Biochemist: Which surface of the target does this binder cover?

Structural biologist: It covers several helices and a neighbouring loop on an HTH dtxR-type domain-containing protein from Bacillota. Hydrophobic side chains lie there beside acidic groups and exposed backbone.

Biochemist: The target sequence is: MQHYGESLEDYLEAILVLSKQLPVVRSVDVASYLGFSKPSVSHAVKLMVEQNLIELDHSKCIRLSELGKTVAEGTYQRHVFFSSMLEEIGVPKEIAQEDACRIEHVISEETFDAIKAYYKKNEAR

The starting minibinder, of 94 residues, is: SNLGNYSPETLQKIRETLEDMRSVAAKIEQLERELAVAKAELEEAEAAAAGGDGEAEAERRRKEARADEIRLELRLIRKMMGYLEQELEELLNQ

Here is the predicted structure of the unmutated complex.
Amino acid sequence: MQHYGESLEDYLEAILVLSKQLPVVRSVDVASYLGFSKPSVSHAVKLMVEQNLIELDHSKCIRLSELGKTVAEGTYQRHVFFSSMLEEIGVPKEIAQEDACRIEHVISEETFDAIKAYYKKNEAR
Amino acid sequence: SNLGNYSPETLQKIRETLEDMRSVAAKIEQLERELAVAKAELEEAEAAAAGGDGEAEAERRRKEARADEIRLELRLIRKMMGYLEQELEELLNQ
């Protein structure tokens, strides 16, 4: 899996979250969710379109491409997995969440899959 | 540098960035207040579930999920503040 820079991956995650809450996601919804101005969000939207991570229709509705969905879901899954796993082995919640944030953007899919498989095998208690 | 050395375009970007930072800070404060409420509700639900009642345990799990949802959102919004702080620093050092 390719990594698309931390800010674009976070934008894609925001779009994924919003797509589960709203029937239609627009740039104004992303701006409202993140607390950003429309110009800042418009720039990120342009970059994500150029990288084939999202699609816009003529009504400016945002839809994750299959690639964008994969990137967003992957980042989210890595965060949830590592924050939970670190807490289970004794790392305080705040530190586990912070370290998970650092790990989720840099770790390769191959490494994540291996760690997840190993952890689930040993989690059989 | 000082404010007299910035182009009109750079000054506009600085203003927009500062406005975004104010808006994001307000969003963070809102989510922090919501998290505090969610944590208090979870504590109440934990106490109610201590007796082993299945319906009370289900409510405890819902309250825990709500607090975790807010934590995840707060994580993302705090990262946005970090990006804005970096952008402001870059603009000021032009």
């Amino acid at each position: 899996m390719q990594h698309y820079g931390e800010s674009l991956e976070d934008y894609l995650e925001a779009i994924l979250v919003l797509s589960k809450q709203l029937p239609v996601v627009r740039s104004v919804d992303v701006a409202s969710y993140l607390g950003f101005s429309k110009p800042s969000v418009s720039h990120a939207v342009k970059l994500m379109v150029e990288q084939n991570l999202i699609e816009l229709d003529h009504s400016k509705c945002i839809r994750l491409s299959e690639l964008g969905k994969t990137v967003a879901e992957g980042t989210y899954q890595r965060h949830v997995f590592f924050s939970s796993m670190l807490e289970e082995i004794g790392v305080p919640k705040e530190i586990a969440q912070e370290d998970a944030c650092r790990i989720e953007h840099v770790i390769s899919e191959e490494t994540f899959d291996a760690i997840k498989a190993y952890y689930k095998k040993n989690e059989a208690r | 540098s000082n404010l007299g050395n910035y182009s009109p375009e750079t000054l506009q970007k600085i203003r927009e960035t500062l406005e975004d930072m104010r808006s994001v800070a307000a969003k963070i404060e809102q989510l922090e207040r919501e998290l505090a409420v969610a944590k208090a509700e979870l504590e109440e639900a934990e106490a109610a579930a201590a007796g082993g009642d299945g319906e009370a345990e289900a409510e405890r799990r819902r309250k825990e999920a709500r607090a975790d949802e807010i934590r995840l959102e707060l994580r993302l919004i705090r990262k946005m503040m970090g990006y804005l702080e970096q952008e402001l620093e870059e603009l000021l050092n032009q």

How should I read the results?

Structural biologist: However plausible they look, the structures and binding effects are all computed rather than measured. Each step is compared with the parent, the best design so far.

Biochemist: What does arginine 75 to threonine do, in the binder's second helix?

Structural biologist: Predicted binding is reduced. Arg75 forms salt bridges with target Glu13 and Glu104 and lies against His79 and Cys101. Short, neutral threonine cannot keep those bridges, but the variant has no reliable pose, so the cause is uncertain. The parent stays.

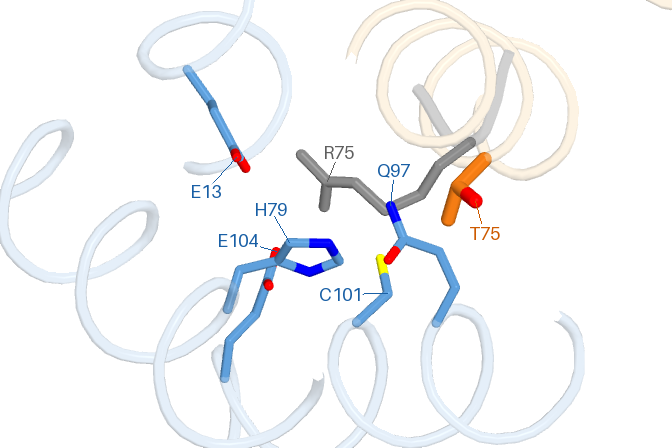
Arginine 75 to threonine near target Glu13, His79 and Glu104, with the old side chain gray, the new one orange and target residues blue. In every panel, a dashed line is a polar contact in that particular model; only those that persist from model to model count as bonds in the text.

Biochemist: And aspartate 20 to tyrosine, in the first helix?

Structural biologist: Computed binding goes down sharply. Asp20 rests on target Phe36 and hydrogen-bonds to Ser37 and Ser40. The new contacts are uncertain, but a bulky ring probably cannot replace a compact carboxylate at this loop.

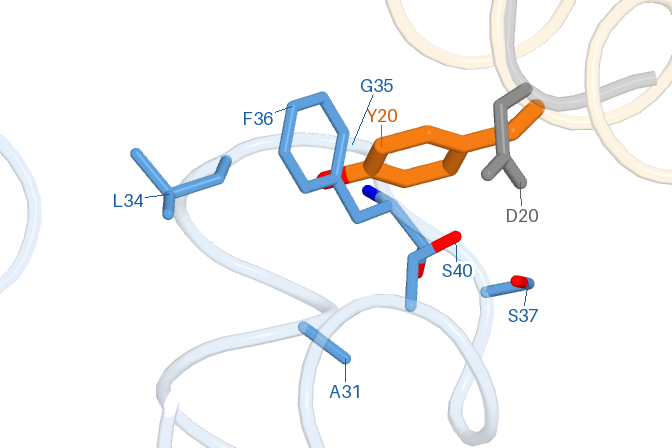
Aspartate 20 to tyrosine, overlaid on the parent's pose beside target Phe36, Ser37 and Ser40.

Biochemist: What about aspartate 68 to tyrosine, in the second helix?

Structural biologist: It is disfavored by the calculation. Asp68 pairs with target Lys93, and losing that salt bridge may be the cost, although the tyrosine cannot be placed with confidence.

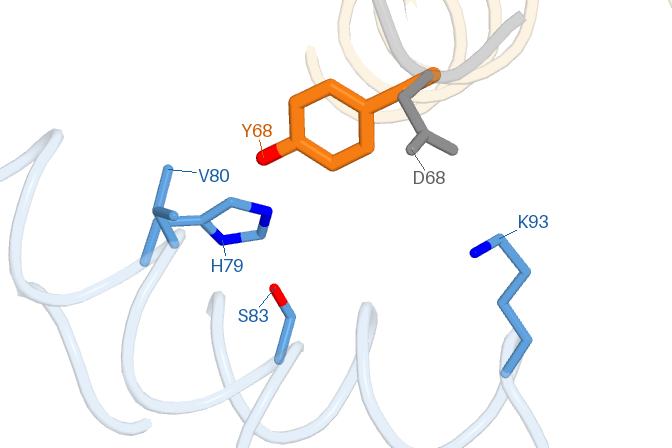
Aspartate 68 to tyrosine, overlaid on the parent's pose near target His79 and Lys93.

Biochemist: How does aspartate 20 to glutamate fare?

Structural biologist: Predicted binding is reduced, and the pose is unsettled. The charge is the same, so the extra methylene presumably spoils the hydrogen-bond geometry at target Ser37 and Ser40.

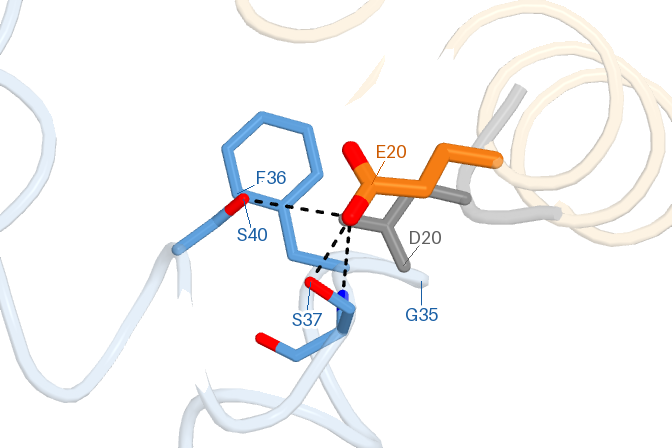
Aspartate 20 to glutamate beside target Phe36, Ser37 and Ser40.

Biochemist: Serine 23 to tyrosine, together with tyrosine 83 to glutamate?

Structural biologist: The pair is strongly disfavored. Binder Ser23 hydrogen-bonds to the backbone of target Gly35, while binder Tyr83, on the second helix, both packs against and hydrogen-bonds to target Glu6, Ser7 and Asp10. Glutamate might be repelled by that acidic patch, but no dependable pose emerges, and either substitution could contribute.

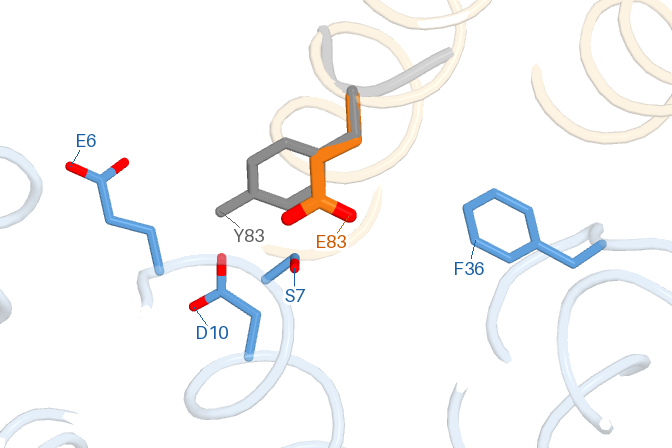
Tyrosine 83 to glutamate, overlaid on the parent's pose near target Glu6, Ser7 and Asp10.

Biochemist: What happens with glutamate 73 to asparagine, in the second helix?

Structural biologist: Predicted binding is improved, and this variant replaces the starting design as parent. Glu73 only leans on target Tyr33. Asn73 keeps that contact and adds a hydrogen bond to it, so the neutral amide may be a better partner for the tyrosine.

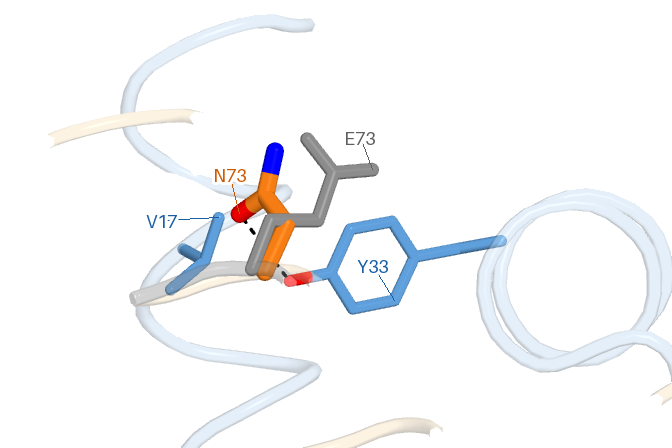
Glutamate 73 to asparagine beside target Val17 and Tyr33.

Biochemist: And tyrosine 83 to phenylalanine?

Structural biologist: Computed binding falls steeply. Phenylalanine keeps the ring but lacks the hydroxyl, which suggests that the hydrogen bonds to target Asp10 and the Glu6 and Ser7 backbone matter greatly. The variant's own contacts are unresolved.

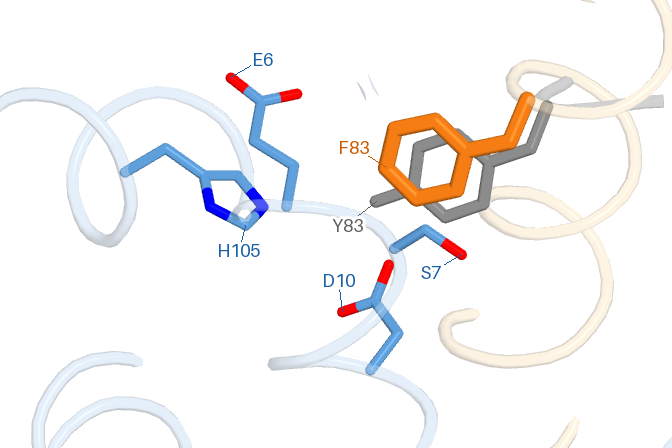
Tyrosine 83 to phenylalanine among target Glu6, Ser7, Asp10 and His105.

Biochemist: Glutamate 16 to aspartate, in the first helix?

Structural biologist: Predicted binding is essentially unchanged, so the parent stays. Glu16 only grazes target Pro39, and Asp16 makes no lasting contact, so little seems at stake. Elsewhere, binder Lys79 gains contact with target Cys101, while binder Arg71 loses its salt bridge to target Glu94.

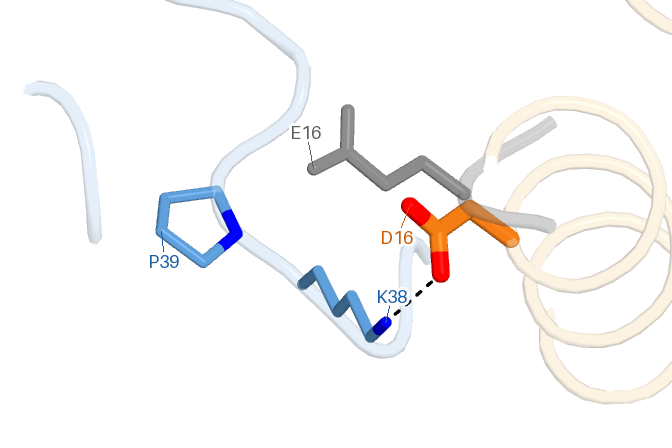
Glutamate 16 to aspartate near target Lys38 and Pro39.

Biochemist: What of leucine 76 to methionine with tyrosine 83 to glutamate?

Structural biologist: Predicted binding is greatly reduced, with no trustworthy pose. Binder Leu76, on the second helix, nestles among target Asp10, Glu13, Ala14 and Tyr33. Flexible methionine might fit differently, but losing binder Tyr83 could be explanation enough.

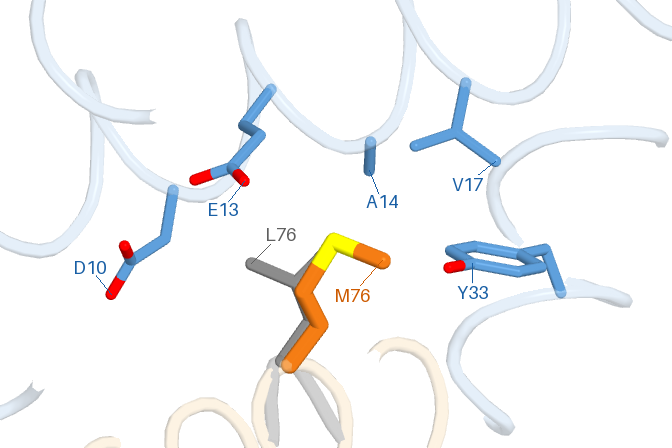
Leucine 76 to methionine, overlaid on the parent's pose among target Asp10, Ala14 and Tyr33.

Biochemist: And asparagine 73 to lysine?

Structural biologist: Computed binding holds about level, and Asn73 stays. Lysine still lies against target Tyr33, but the hydrogen bond goes, as does some packing by binder Arg71, Leu76 and Lys79. That bond therefore seems an incomplete explanation of asparagine's gain; removing glutamate's negative charge may matter more.

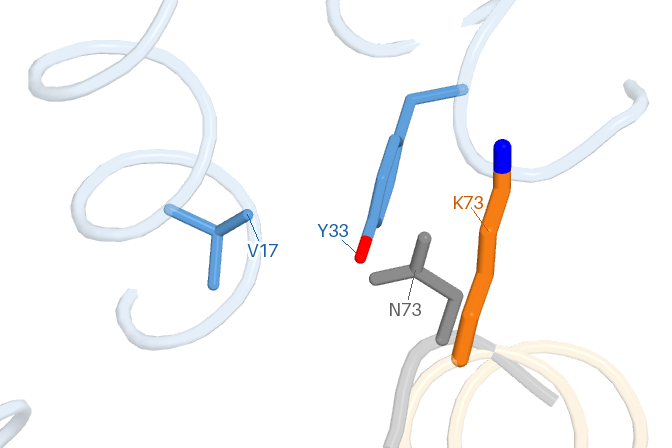
Asparagine 73 to lysine beside target Val17 and Tyr33.

Biochemist: How about lysine 27 to glutamate, in the first helix?

Structural biologist: The calculation strongly disfavors it. Lys27 merely brushes target Ser32 and Tyr33, and the glutamate's placement is uncertain, so the contacts do not explain this. Charge reversal near an acidic target is one possible cause.

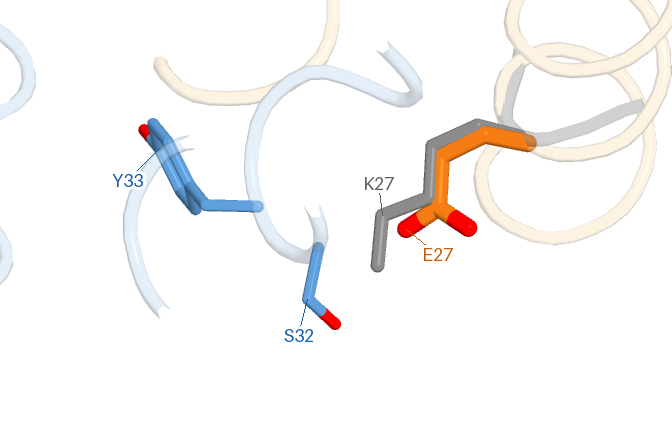
Lysine 27 to glutamate, overlaid on the parent's pose near target Ser32 and Tyr33.

Biochemist: Leucine 76 to tyrosine, plus tyrosine 83 to phenylalanine?

Structural biologist: Computed binding goes far down, leaving no clear pose. A ring might crowd the leucine's site by target Ala14 and Tyr33, but phenylalanine at binder position 83 is already very costly alone, so the other substitution cannot be judged.

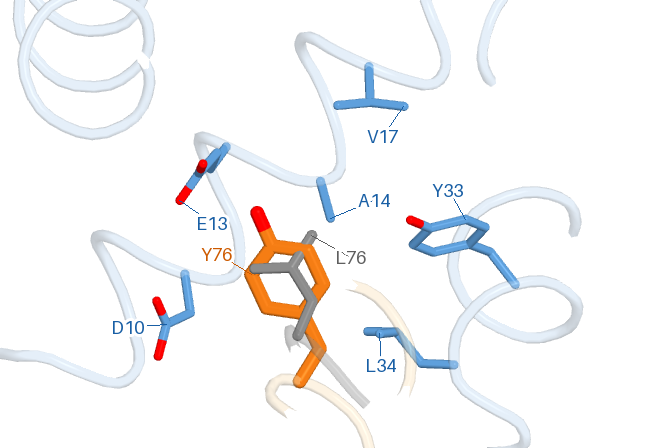
Leucine 76 to tyrosine among target Asp10, Ala14, Tyr33 and Leu34.

Biochemist: What about aspartate 20 to leucine with asparagine 73 to tryptophan?

Structural biologist: Together they greatly reduce predicted binding. Leucine's side chain cannot hydrogen-bond to target Ser37 and Ser40, and tryptophan adds bulk where asparagine meets target Tyr33. Neither is reliably placed, and their effects cannot be separated.

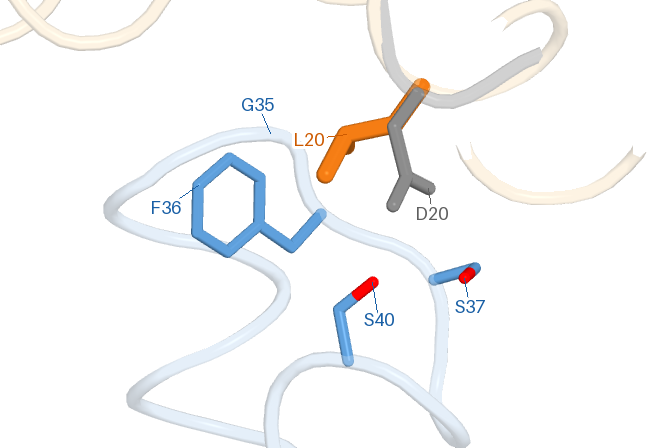
Aspartate 20 to leucine, overlaid on the parent's pose beside target Phe36, Ser37 and Ser40.

Biochemist: And glutamate 16 to valine with arginine 75 to serine?

Structural biologist: Predicted binding is greatly improved, and both enter the parent. Val16 just skims target Ser40. Ser75 keeps contact with target Cys101 but gives up Glu13, His79 and Glu104. Meanwhile, binder Arg78 gains a salt bridge to target Glu98, and binder Lys79 trades some packing for a hydrogen bond to the target's Cys101 backbone. Binder Asn73 loses its hydrogen bond.

A small serine may let its neighbours settle differently, and valine removes a negative charge. Since threonine at 75 is disfavored, shortening that side chain is not sufficient, and neither substitution can take sole credit.

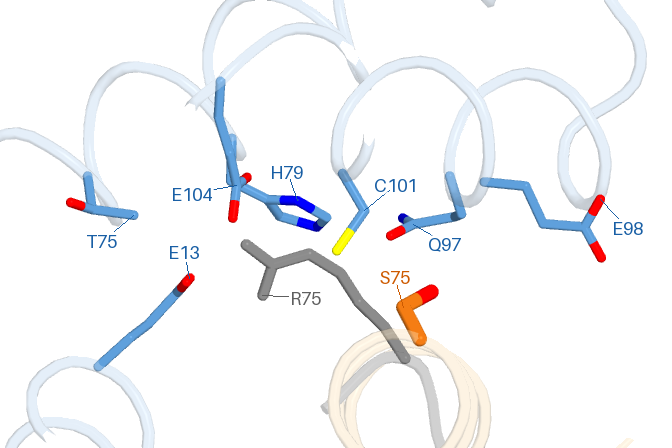
Arginine 75 to serine near target Glu13, Glu98, Cys101 and Glu104.

Biochemist: Isoleucine 77 to serine, in the second helix?

Structural biologist: Computed binding goes up, making this the parent. Ile77 packs against target Leu34, whereas Ser77 hydrogen-bonds to that residue's backbone, so a small hydroxyl seems to suit the loop's edge. Nearby, binder Ser23 gains a bond to the backbone of target Ser37, as binder Asp20 loses one to that serine.

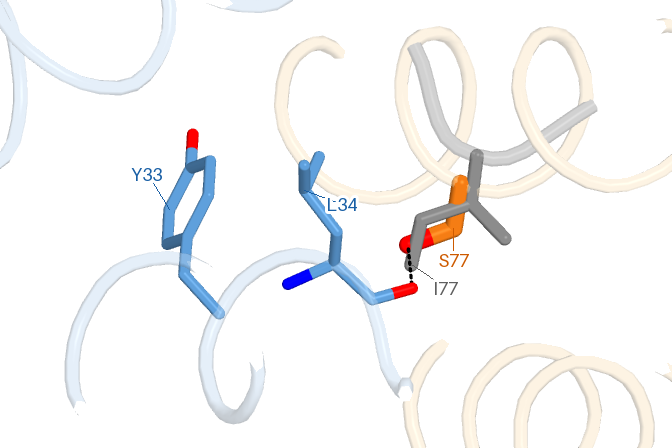
Isoleucine 77 to serine beside target Tyr33 and Leu34.

Biochemist: What follows from leucine 72 to asparagine with asparagine 73 to methionine?

Structural biologist: Predicted binding is sharply reduced. Binder Leu72 sits against target Tyr76 and His79; Asn72 instead hydrogen-bonds to target His79 and Gln97. Met73 keeps the contact with target Tyr33. Lost hydrophobic packing may be responsible, though neither substitution is isolated, and binder Arg71 also loses its bridge to target Glu94.

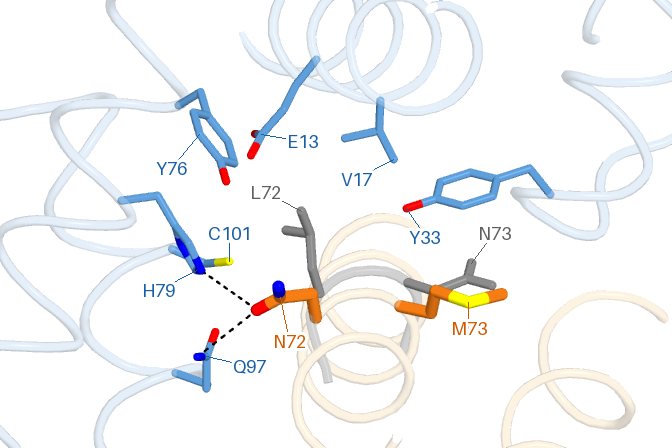
Leucine 72 to asparagine and asparagine 73 to methionine near target Tyr33, Tyr76, His79 and Gln97.

Biochemist: And leucine 72 to tyrosine?

Structural biologist: It is heavily disfavored by the calculation. Tyr72 retains the contacts with target Tyr76 and His79, reaches Val17 and hydrogen-bonds to Glu13. These contacts do not account for the drop; perhaps accommodating a larger, more polar group costs more than it returns.

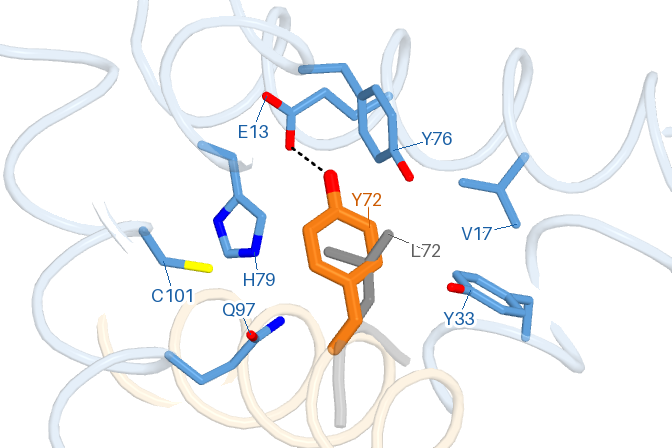
Leucine 72 to tyrosine among target Glu13, Val17, Tyr76 and His79.

Biochemist: Valine 24 to histidine, in the first helix?

Structural biologist: Computed binding drops a long way. Val24 fits against target Gly35 and Phe36. His24 keeps the backbone hydrogen bond to Gly35 and the Phe36 contact, and adds a bond to the target's Leu34 backbone. However, it no longer packs against Gly35, and binder Asp20 loses its packing with Phe36, suggesting that the ring disturbs a close fit.

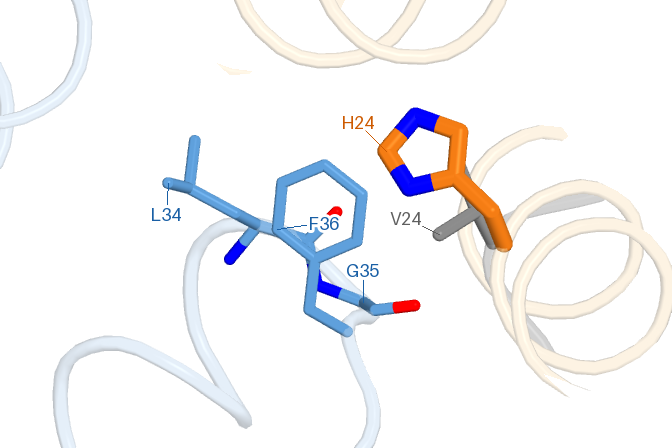
Valine 24 to histidine beside target Leu34, Gly35 and Phe36.

Biochemist: Which design ranks best overall?

Structural biologist: The parent carrying Val16, Asn73, Ser75 and Ser77 does. Its modelled interface is confident, and its predicted binding is greatly improved over the start.

Its sequence is: SNLGNYSPETLQKIRVTLEDMRSVAAKIEQLERELAVAKAELEEAEAAAAGGDGEAEAERRRKEARADEIRLNLSLSRKMMGYLEQELEELLNQ

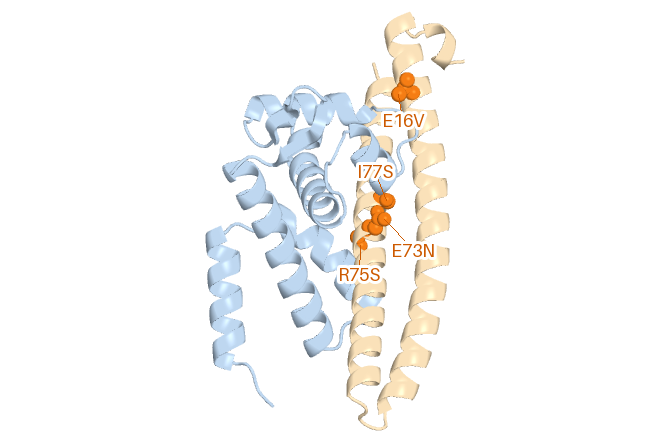
The whole final complex, with the target pale blue, the binder pale orange and side chains that differ from the start as orange spheres.

Biochemist: So what does this target want from a binder?

Structural biologist: On the binder's first helix, the predictions favor a short carboxylate at 20 and a compact valine at 24 against the target loop, with lysine rather than glutamate at 27. On the second, they favor aspartate at 68 opposite target Lys93, leucine at 72, asparagine or lysine at 73, serine at 77, and tyrosine at 83, whose hydroxyl serves the patch around target Asp10. Serine at 75 is favored in combination with valine at 16. Binder Ser23 and Leu76 also hold the interface, though neither is varied alone.

The calculations argue against glutamate at binder positions 20, 27 and 73, against rings at 20, 24, 68 and 72, and against removing the hydroxyl at 83. Extra hydrogen bonds alone do not ensure better predicted binding; size and charge appear to matter as well.